Designing an antibody against the HigA antidote protein

The surface this antibody covers on HigA, a bacterial addiction module antidote protein, is a stretch of short helices and connecting loops. It is acidic at one end, polar and hydrophobic through the middle, and basic at the other end.

The target sequence is: MKDLQDMVHGRKTRPAHPGEVISDILEDLEMTQTNFAEILGVSRRTVNEIIQGRRPVTVDMAIRIGKALGNGPQLWLNLQQKVDIWDAIQAHEEDYSKVTTIAS

The starting antibody Fv is: VH: EVQLVQSGAEVKKPGASVKVSCKASGYDFKKSVIHWVRQAPGQGLEWIGGILVLVNRTYYRRKFQGRVTMTADTSTSTVYMELSSLRSEDTAVYYCARVYTSKGQTGDALEYWGQGTLVTVSS VL: DVQVTQSPSSLSASVGDRVTITCRSSQSLLDDDDDYIVSWYLHKPGKAPQLLIYDASNRLSGVPDRFSGSGSGTDFTLTISSLQPEDFATYYCLQTLMSLSTFGQGTKVEIK

Structure prediction before any mutation:
Amino acid sequence: MKDLQDMVHGRKTRPAHPGEVISDILEDLEMTQTNFAEILGVSRRTVNEIIQGRRPVTVDMAIRIGKALGNGPQLWLNLQQKVDIWDAIQAHEEDYSKVTTIAS
Amino acid sequence: EVQLVQSGAEVKKPGASVKVSCKASGYDFKKSVIHWVRQAPGQGLEWIGGILVLVNRTYYRRKFQGRVTMTADTSTSTVYMELSSLRSEDTAVYYCARVYTSKGQTGDALEYWGQGTLVTVSS
Amino acid sequence: DVQVTQSPSSLSASVGDRVTITCRSSQSLLDDDDDYIVSWYLHKPGKAPQLLIYDASNRLSGVPDRFSGSGSGTDFTLTISSLQPEDFATYYCLQTLMSLSTFGQGTKVEIK
């Protein structure tokens, strides 16, 4: 039976938000958040909130970002999912610990 | 290090077009975001538009829509601004400027400026 | 297009004075719309403009500590804490919304 720590792969700290990766890419491309938002067809506030970790990368945003950067949506969804699993476990560990693994 | 060198002064008649060049050096030109700004005599600065060279995308102030075209030539590391249907009120010094970038920056800010190009429109 | 108004349009000051310049957009933002992004420039005749402040409050490297920026929404402020002889110039804000930018009309700071 795996415990909740196995689901976060033994991590001691929160995984990097996809916004941190986006921020690094914009720095490398020498592109402002305003420039990127225009390319994505979204507001600059949306891009800023994702970069700051205050807004999740949705399926819609993952498709837009993946198209713009040429790396597809799955990378972005996977990064967001790791953060979401971590946050959920940190917030609700007691409730999840009550879930019993079904023996085979 | 970053340098923007503009073409020389121009004298034009009303109704003509002018094409000002802005040759960039000191950085990876494909990663250029260039804005164009003008100042008419006795007036303040006026933003005209910009070009994102990496994706060949342009943005123009509504006042200039239909009269301005911005292009880039990566083989010569040069950005161009062409203004058509010139009027006497288009007499101004025209600047190109490269956007400053840093980690976490949200908006465009114009750190590196060309020397300016005087365009005079007179009968 | 948005209009951007600076206040005052001109001022007279002495070396050592504290100077405050404001920059206001004519158009309010809607919920979930972008915020205005502001940069501040110093401009002297015969020279290209010089960037002082980006993203409202961030001082460009090499710009003296006496320059600071603040504000949000539609209202932004540039402050010069102690005016120096080289600071007599015209100051411009540039407000950006949705990849389109608008300069304020300028504030001329003259020696008293």

Binder residues are marked HC for heavy chain or LC for light chain, and unmarked residues belong to the target. Numbering runs sequentially along each chain. Every structure and binding effect described here is predicted by computation, and none is measured in a laboratory. Each mutant is built on the current lead, the best design so far, and compared with it.

Given HC arginine 98 to asparagine, the model expects greatly diminished binding. HC Arg98, in CDR-H3, forms a salt bridge with Glu30. Asparagine is short and neutral, so it presumably cannot replace that pairing, though the mutant cannot be placed reliably on the target.

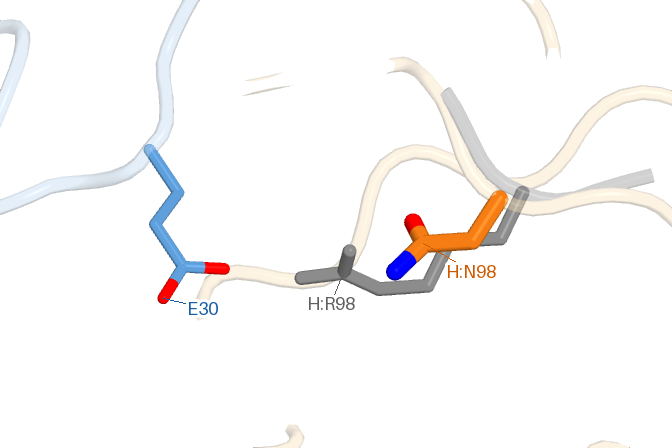
HC arginine 98 to asparagine beside Glu30, with the old side chain gray, the new one orange and the target blue. Throughout, dashed lines are the polar contacts of just the one model drawn; the description keeps to bonds found in a majority of the models.

What LC leucine 29 to isoleucine does to predicted binding is leave it about as is. Neither side chain holds a target contact from this CDR-L1 position, and the loss of a hydrogen bond from LC Asp34 to the Arg45 backbone seems tolerated.

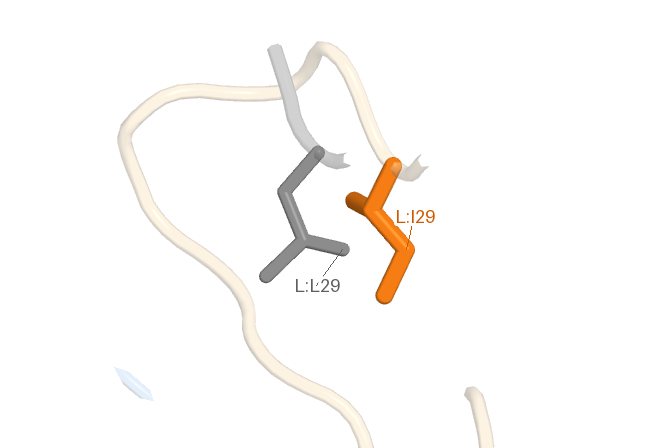
LC leucine 29 to isoleucine, with no target residue close enough to draw.

LC leucine 30 to glutamate with LC methionine 98 to glycine appears beneficial to modelled binding. LC residue 30 stays off the target, while LC Gly98 in CDR-L3 just grazes Thr34. The gains lie elsewhere in CDR-L1: the LC Asp31 backbone hydrogen bonds to Arg45, and LC Asp35 forms a salt bridge with Arg44. The acidic loop may settle better against these arginines, but neither change can take the credit alone. This mutant becomes the current lead.

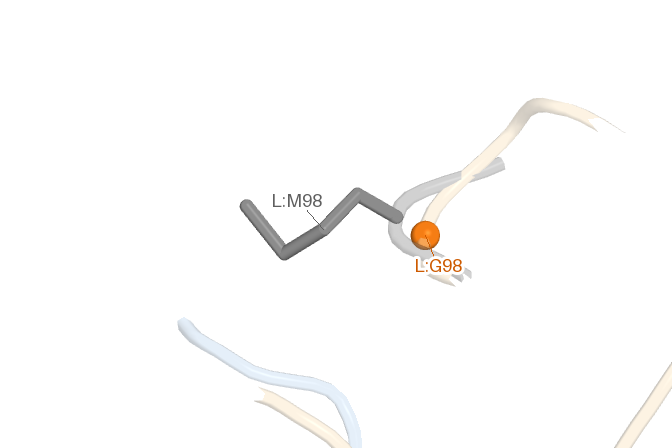
LC methionine 98 to glycine, with no target residue close enough to draw.

With HC threonine 101 to valine, the model expects essentially unaltered binding. Replacing a hydroxyl with a methyl in CDR-H3 keeps the contact with Glu30 and adds Met31, but HC Gln105 comes away from Thr32, which may cancel the gain. The change is not kept.

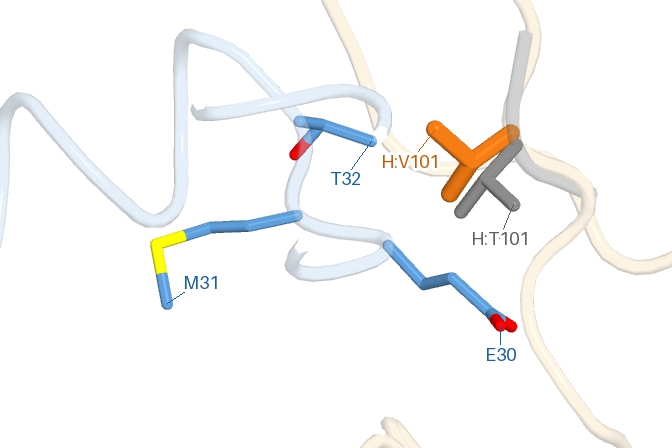
HC threonine 101 to valine beside Glu30, Met31 and Thr32.

The predicted effect of HC arginine 98 to histidine is to weaken binding. Histidine, shorter and mostly neutral, loses the Glu30 salt bridge. CDR-L1 also gives up contacts with Arg44 and Arg45, although LC Asp33 gains a salt bridge with Arg55. Both replacements at this position suggest that Glu30 needs a long, positive partner.

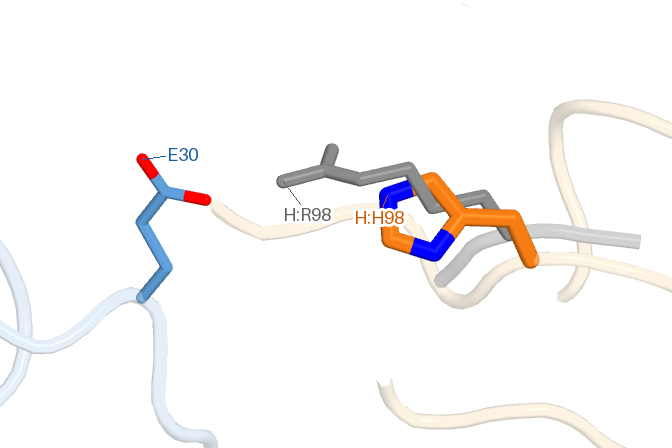
HC arginine 98 to histidine beside Glu30.

LC tyrosine 36 to phenylalanine appears inconsequential for computed binding. Neither ring makes lasting contact with the target from this CDR-L1 position, so the hydroxyl probably has little to contribute.

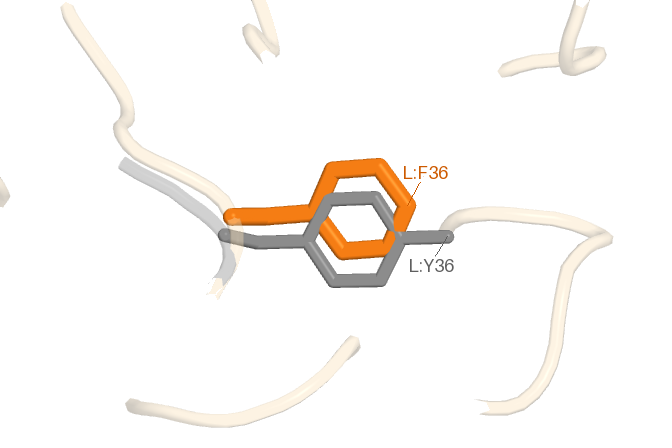
LC tyrosine 36 to phenylalanine, with no target residue close enough to draw.

Given HC leucine 52 to histidine and HC aspartate 108 to glutamate, expected binding is sharply diminished. In the current lead, HC Leu52 of CDR-H2 rests against Asn35, and HC Asp108 of CDR-H3 hydrogen bonds to Thr32 and Asn35. The mutant yields no dependable complex. A polar ring or a longer acid could each upset the fit around Asn35, and their effects cannot be separated.

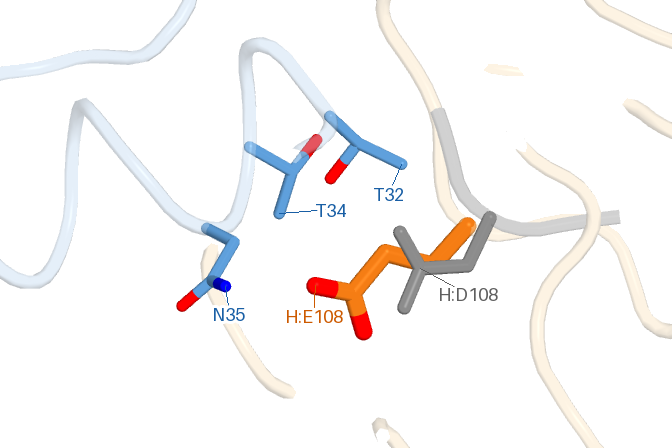
HC aspartate 108 to glutamate beside Thr32, Thr34 and Asn35.

What HC leucine 54 to tryptophan does to modelled binding is weaken it. This CDR-H2 leucine only brushes Leu29 and Met31, whereas tryptophan presses against both, yet HC Tyr59 loses its contact with Glu38. The large ring may win its hydrophobic contacts by displacing the rest of the loop.

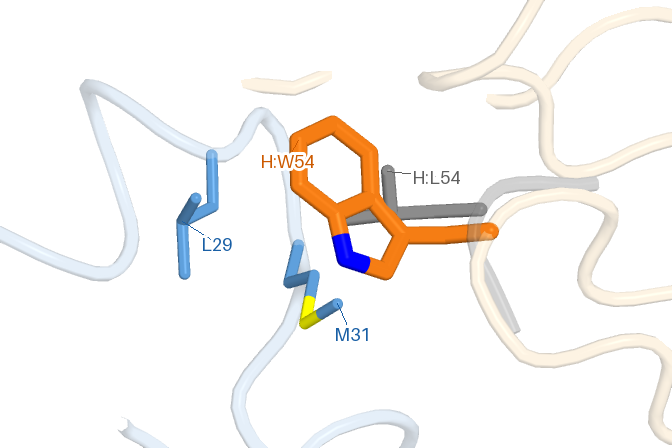
HC leucine 54 to tryptophan beside Leu29 and Met31.

HC valine 33 to leucine appears detrimental to predicted binding. The CDR-H1 valine lightly contacts Glu30 and Asn35, and leucine retains only the latter. HC Gln105 leaves Thr32, while HC Tyr59 gains a hydrogen bond to Glu38. These mixed shifts do not clearly explain the decline.

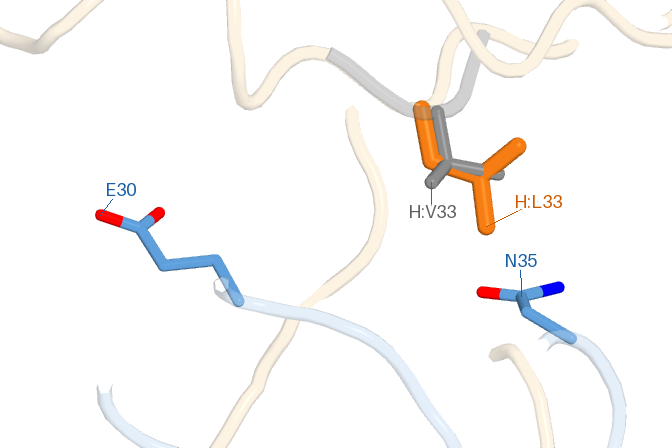
HC valine 33 to leucine beside Glu30 and Asn35.

With HC valine 55 to tyrosine and HC tyrosine 59 to lysine, the model expects much poorer binding. HC Tyr55 still meets Ile39, reaches Met31 and hydrogen bonds to the Ala68 backbone. HC Lys59, despite its complementary charge, scarcely reaches Glu38, where the old ring rests. Added bulk or lost packing in CDR-H2 could be responsible, but the contacts hardly account for so large a drop.

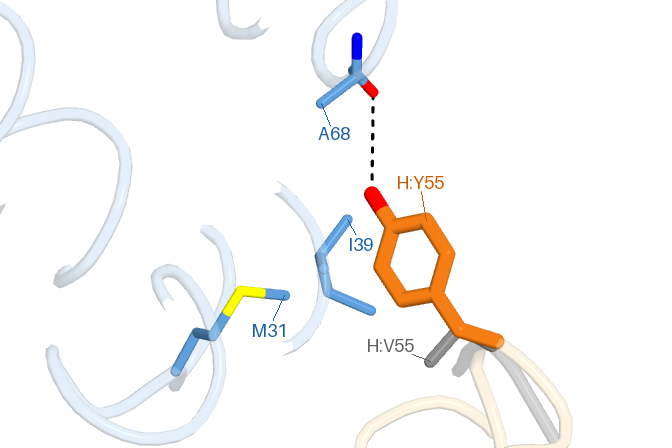
HC valine 55 to tyrosine beside Met31, Ile39 and Ala68.

The computed effect of HC leucine 52 to valine with LC aspartate 35 to alanine is to weaken binding. HC Val52 still lies against Asn35. LC Ala35 trades salt bridges with Arg44 and Arg45 for a backbone hydrogen bond to Arg44. The missing charge is a plausible cause, though the smaller valine may also contribute.

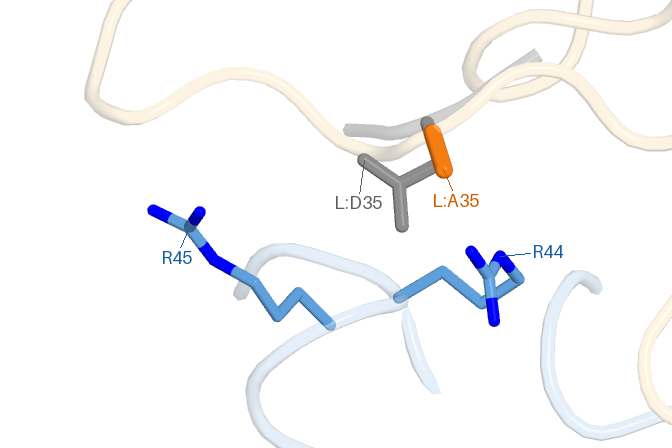
LC aspartate 35 to alanine beside Arg44 and Arg45.

HC threonine 106 to serine appears to matter little for predicted binding. This CDR-H3 residue holds Gln33 and Thr34 through backbone hydrogen bonds, which serine preserves. Serine adds hydrogen bonds to Gln33 and Arg44, perhaps offset by lost packing against Gln33 and a lost bond between LC Asp33 and Arg45.

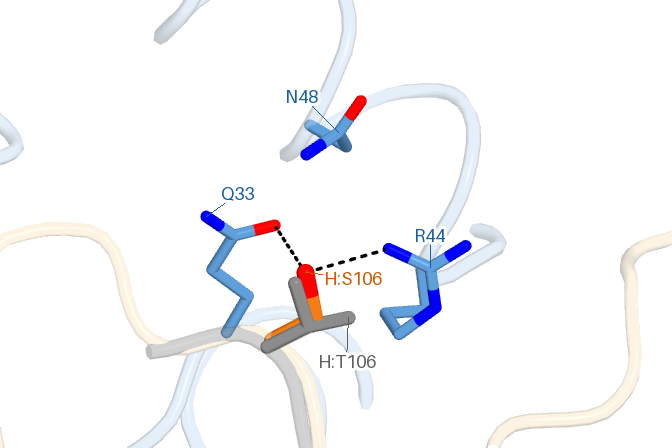
HC threonine 106 to serine beside Gln33, Arg44 and Asn48.

Given HC lysine 103 to arginine, the model expects about the same binding. Arginine keeps this CDR-H3 position's salt bridge with Asp24, adds one with Glu27 and reaches Ser23. Either positive side chain seems to satisfy this acidic helix, and the current lead stays as it is.

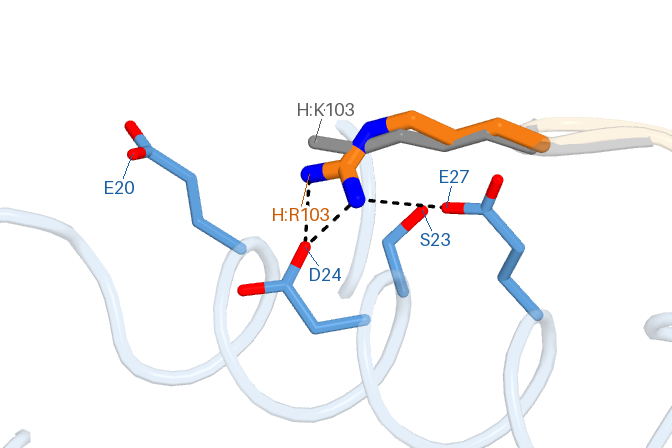
HC lysine 103 to arginine beside Glu20, Ser23, Asp24 and Glu27.

What HC threonine 106 to lysine does to predicted binding is strengthen it. The backbone bonds to Gln33 and Thr34 persist, as does packing against Arg44. The new positive charge lies near that arginine, which would ordinarily be unfavorable, so the contacts do not explain the gain. The change joins the current lead.

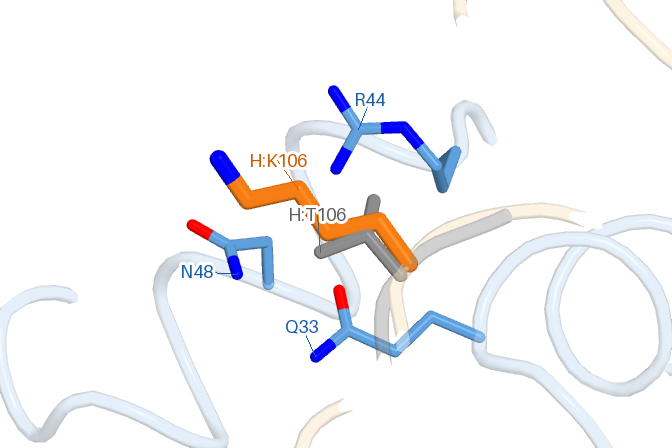
HC threonine 106 to lysine beside Gln33, Arg44 and Asn48.

HC tyrosine 59 to arginine with LC aspartate 35 to serine appears neutral for modelled binding. HC Arg59 gains a salt bridge with Glu38, while HC Arg57 loses its bond to that residue's backbone. LC Ser35 gives up the salt bridge with Arg44, but LC Asp34 takes it over. These exchanges may balance, and neither change is kept.

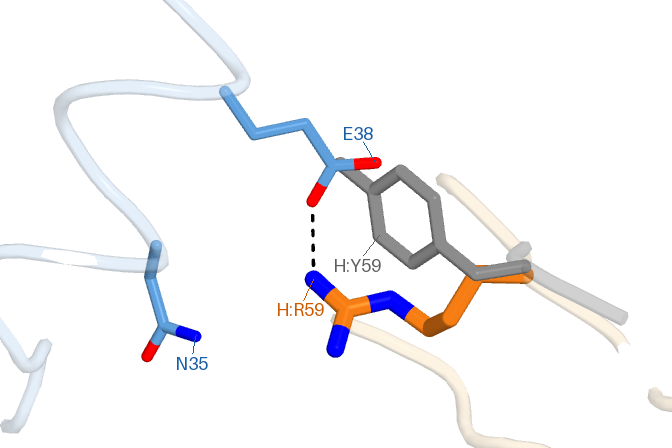
HC tyrosine 59 to arginine beside Asn35 and Glu38.

With HC leucine 52 to asparagine, expected binding is diminished. Packing against Asn35 fades to a glancing contact, and LC Ser99 comes off Glu38, although HC Arg57 gains a salt bridge there. The two side chains are similar in size, which suggests that this position prefers a nonpolar one.

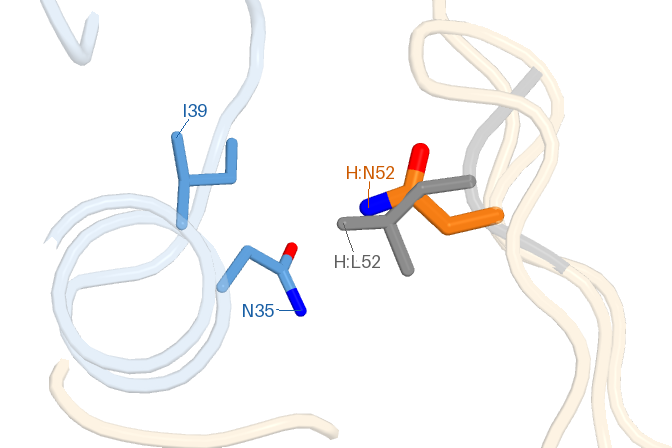
HC leucine 52 to asparagine beside Asn35 and Ile39.

The predicted effect of HC leucine 52 to isoleucine is to strengthen binding. Contact with Asn35 remains, HC Leu54 and HC Thr101 now close against Met31, and HC Arg57 forms a salt bridge with Glu38. Branching nearer the backbone may seat the surrounding loops better while keeping the position hydrophobic. This change is kept.

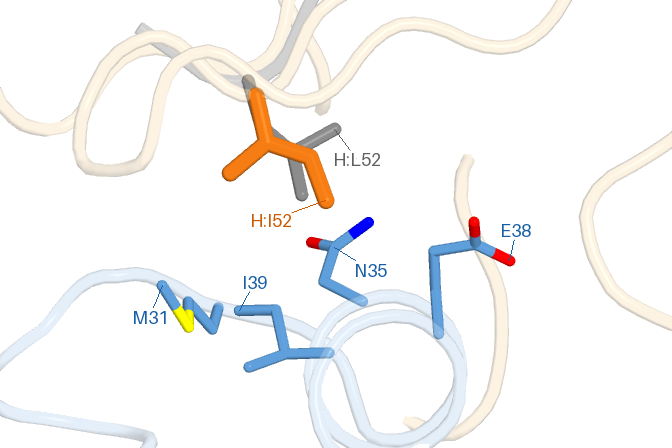
HC leucine 52 to isoleucine beside Met31, Asn35, Glu38 and Ile39.

The best design overall therefore carries HC Ile52, HC Lys106, LC Glu30 and LC Gly98. It is predicted to bind far better than the starting antibody, with moderate confidence in the modelled interface.

Its sequence is: VH: EVQLVQSGAEVKKPGASVKVSCKASGYDFKKSVIHWVRQAPGQGLEWIGGIIVLVNRTYYRRKFQGRVTMTADTSTSTVYMELSSLRSEDTAVYYCARVYTSKGQKGDALEYWGQGTLVTVSS VL: DVQVTQSPSSLSASVGDRVTITCRSSQSLEDDDDDYIVSWYLHKPGKAPQLLIYDASNRLSGVPDRFSGSGSGTDFTLTISSLQPEDFATYYCLQTLGSLSTFGQGTKVEIK

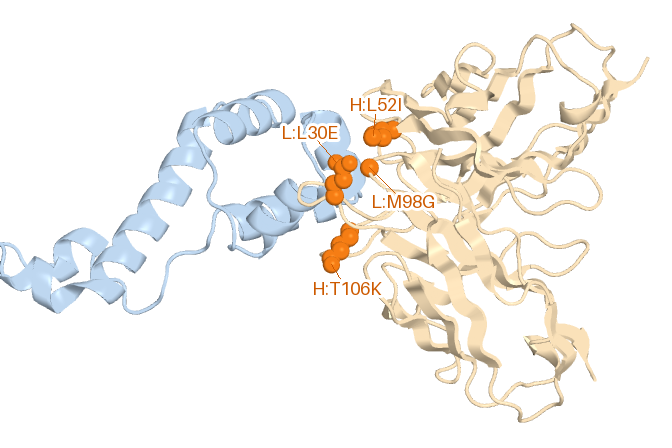
The whole final complex, with the target pale blue, the binder pale orange and the side chains that differ from the start as orange spheres.

Against this target, the predictions favor complementary charge at both ends of the site. The acidic end is served by arginine at HC 98 facing Glu30, and by lysine or arginine at HC 103 facing Asp24. The basic end suits an acidic CDR-L1, with LC Asp34 and LC Asp35 against Arg44 and Arg45. LC Glu30 and LC Gly98 are favored as a pair and seem to act indirectly.

In the middle, the predictions favor moderately sized hydrophobic side chains: HC Val33 and HC Ile52 against Asn35, HC Leu54 against Met31, and HC Val55 against Ile39. Around them, HC Arg57 pairs with Glu38, HC Asp108 hydrogen bonds to Thr32 and Asn35, and HC 106, best as lysine among the residues tried, holds Gln33 and Thr34 through its backbone. The predictions argue against a shorter, neutral residue at HC 98, a polar one at HC 52, and extra bulk at HC 33 or HC 54, even where a larger side chain adds contacts.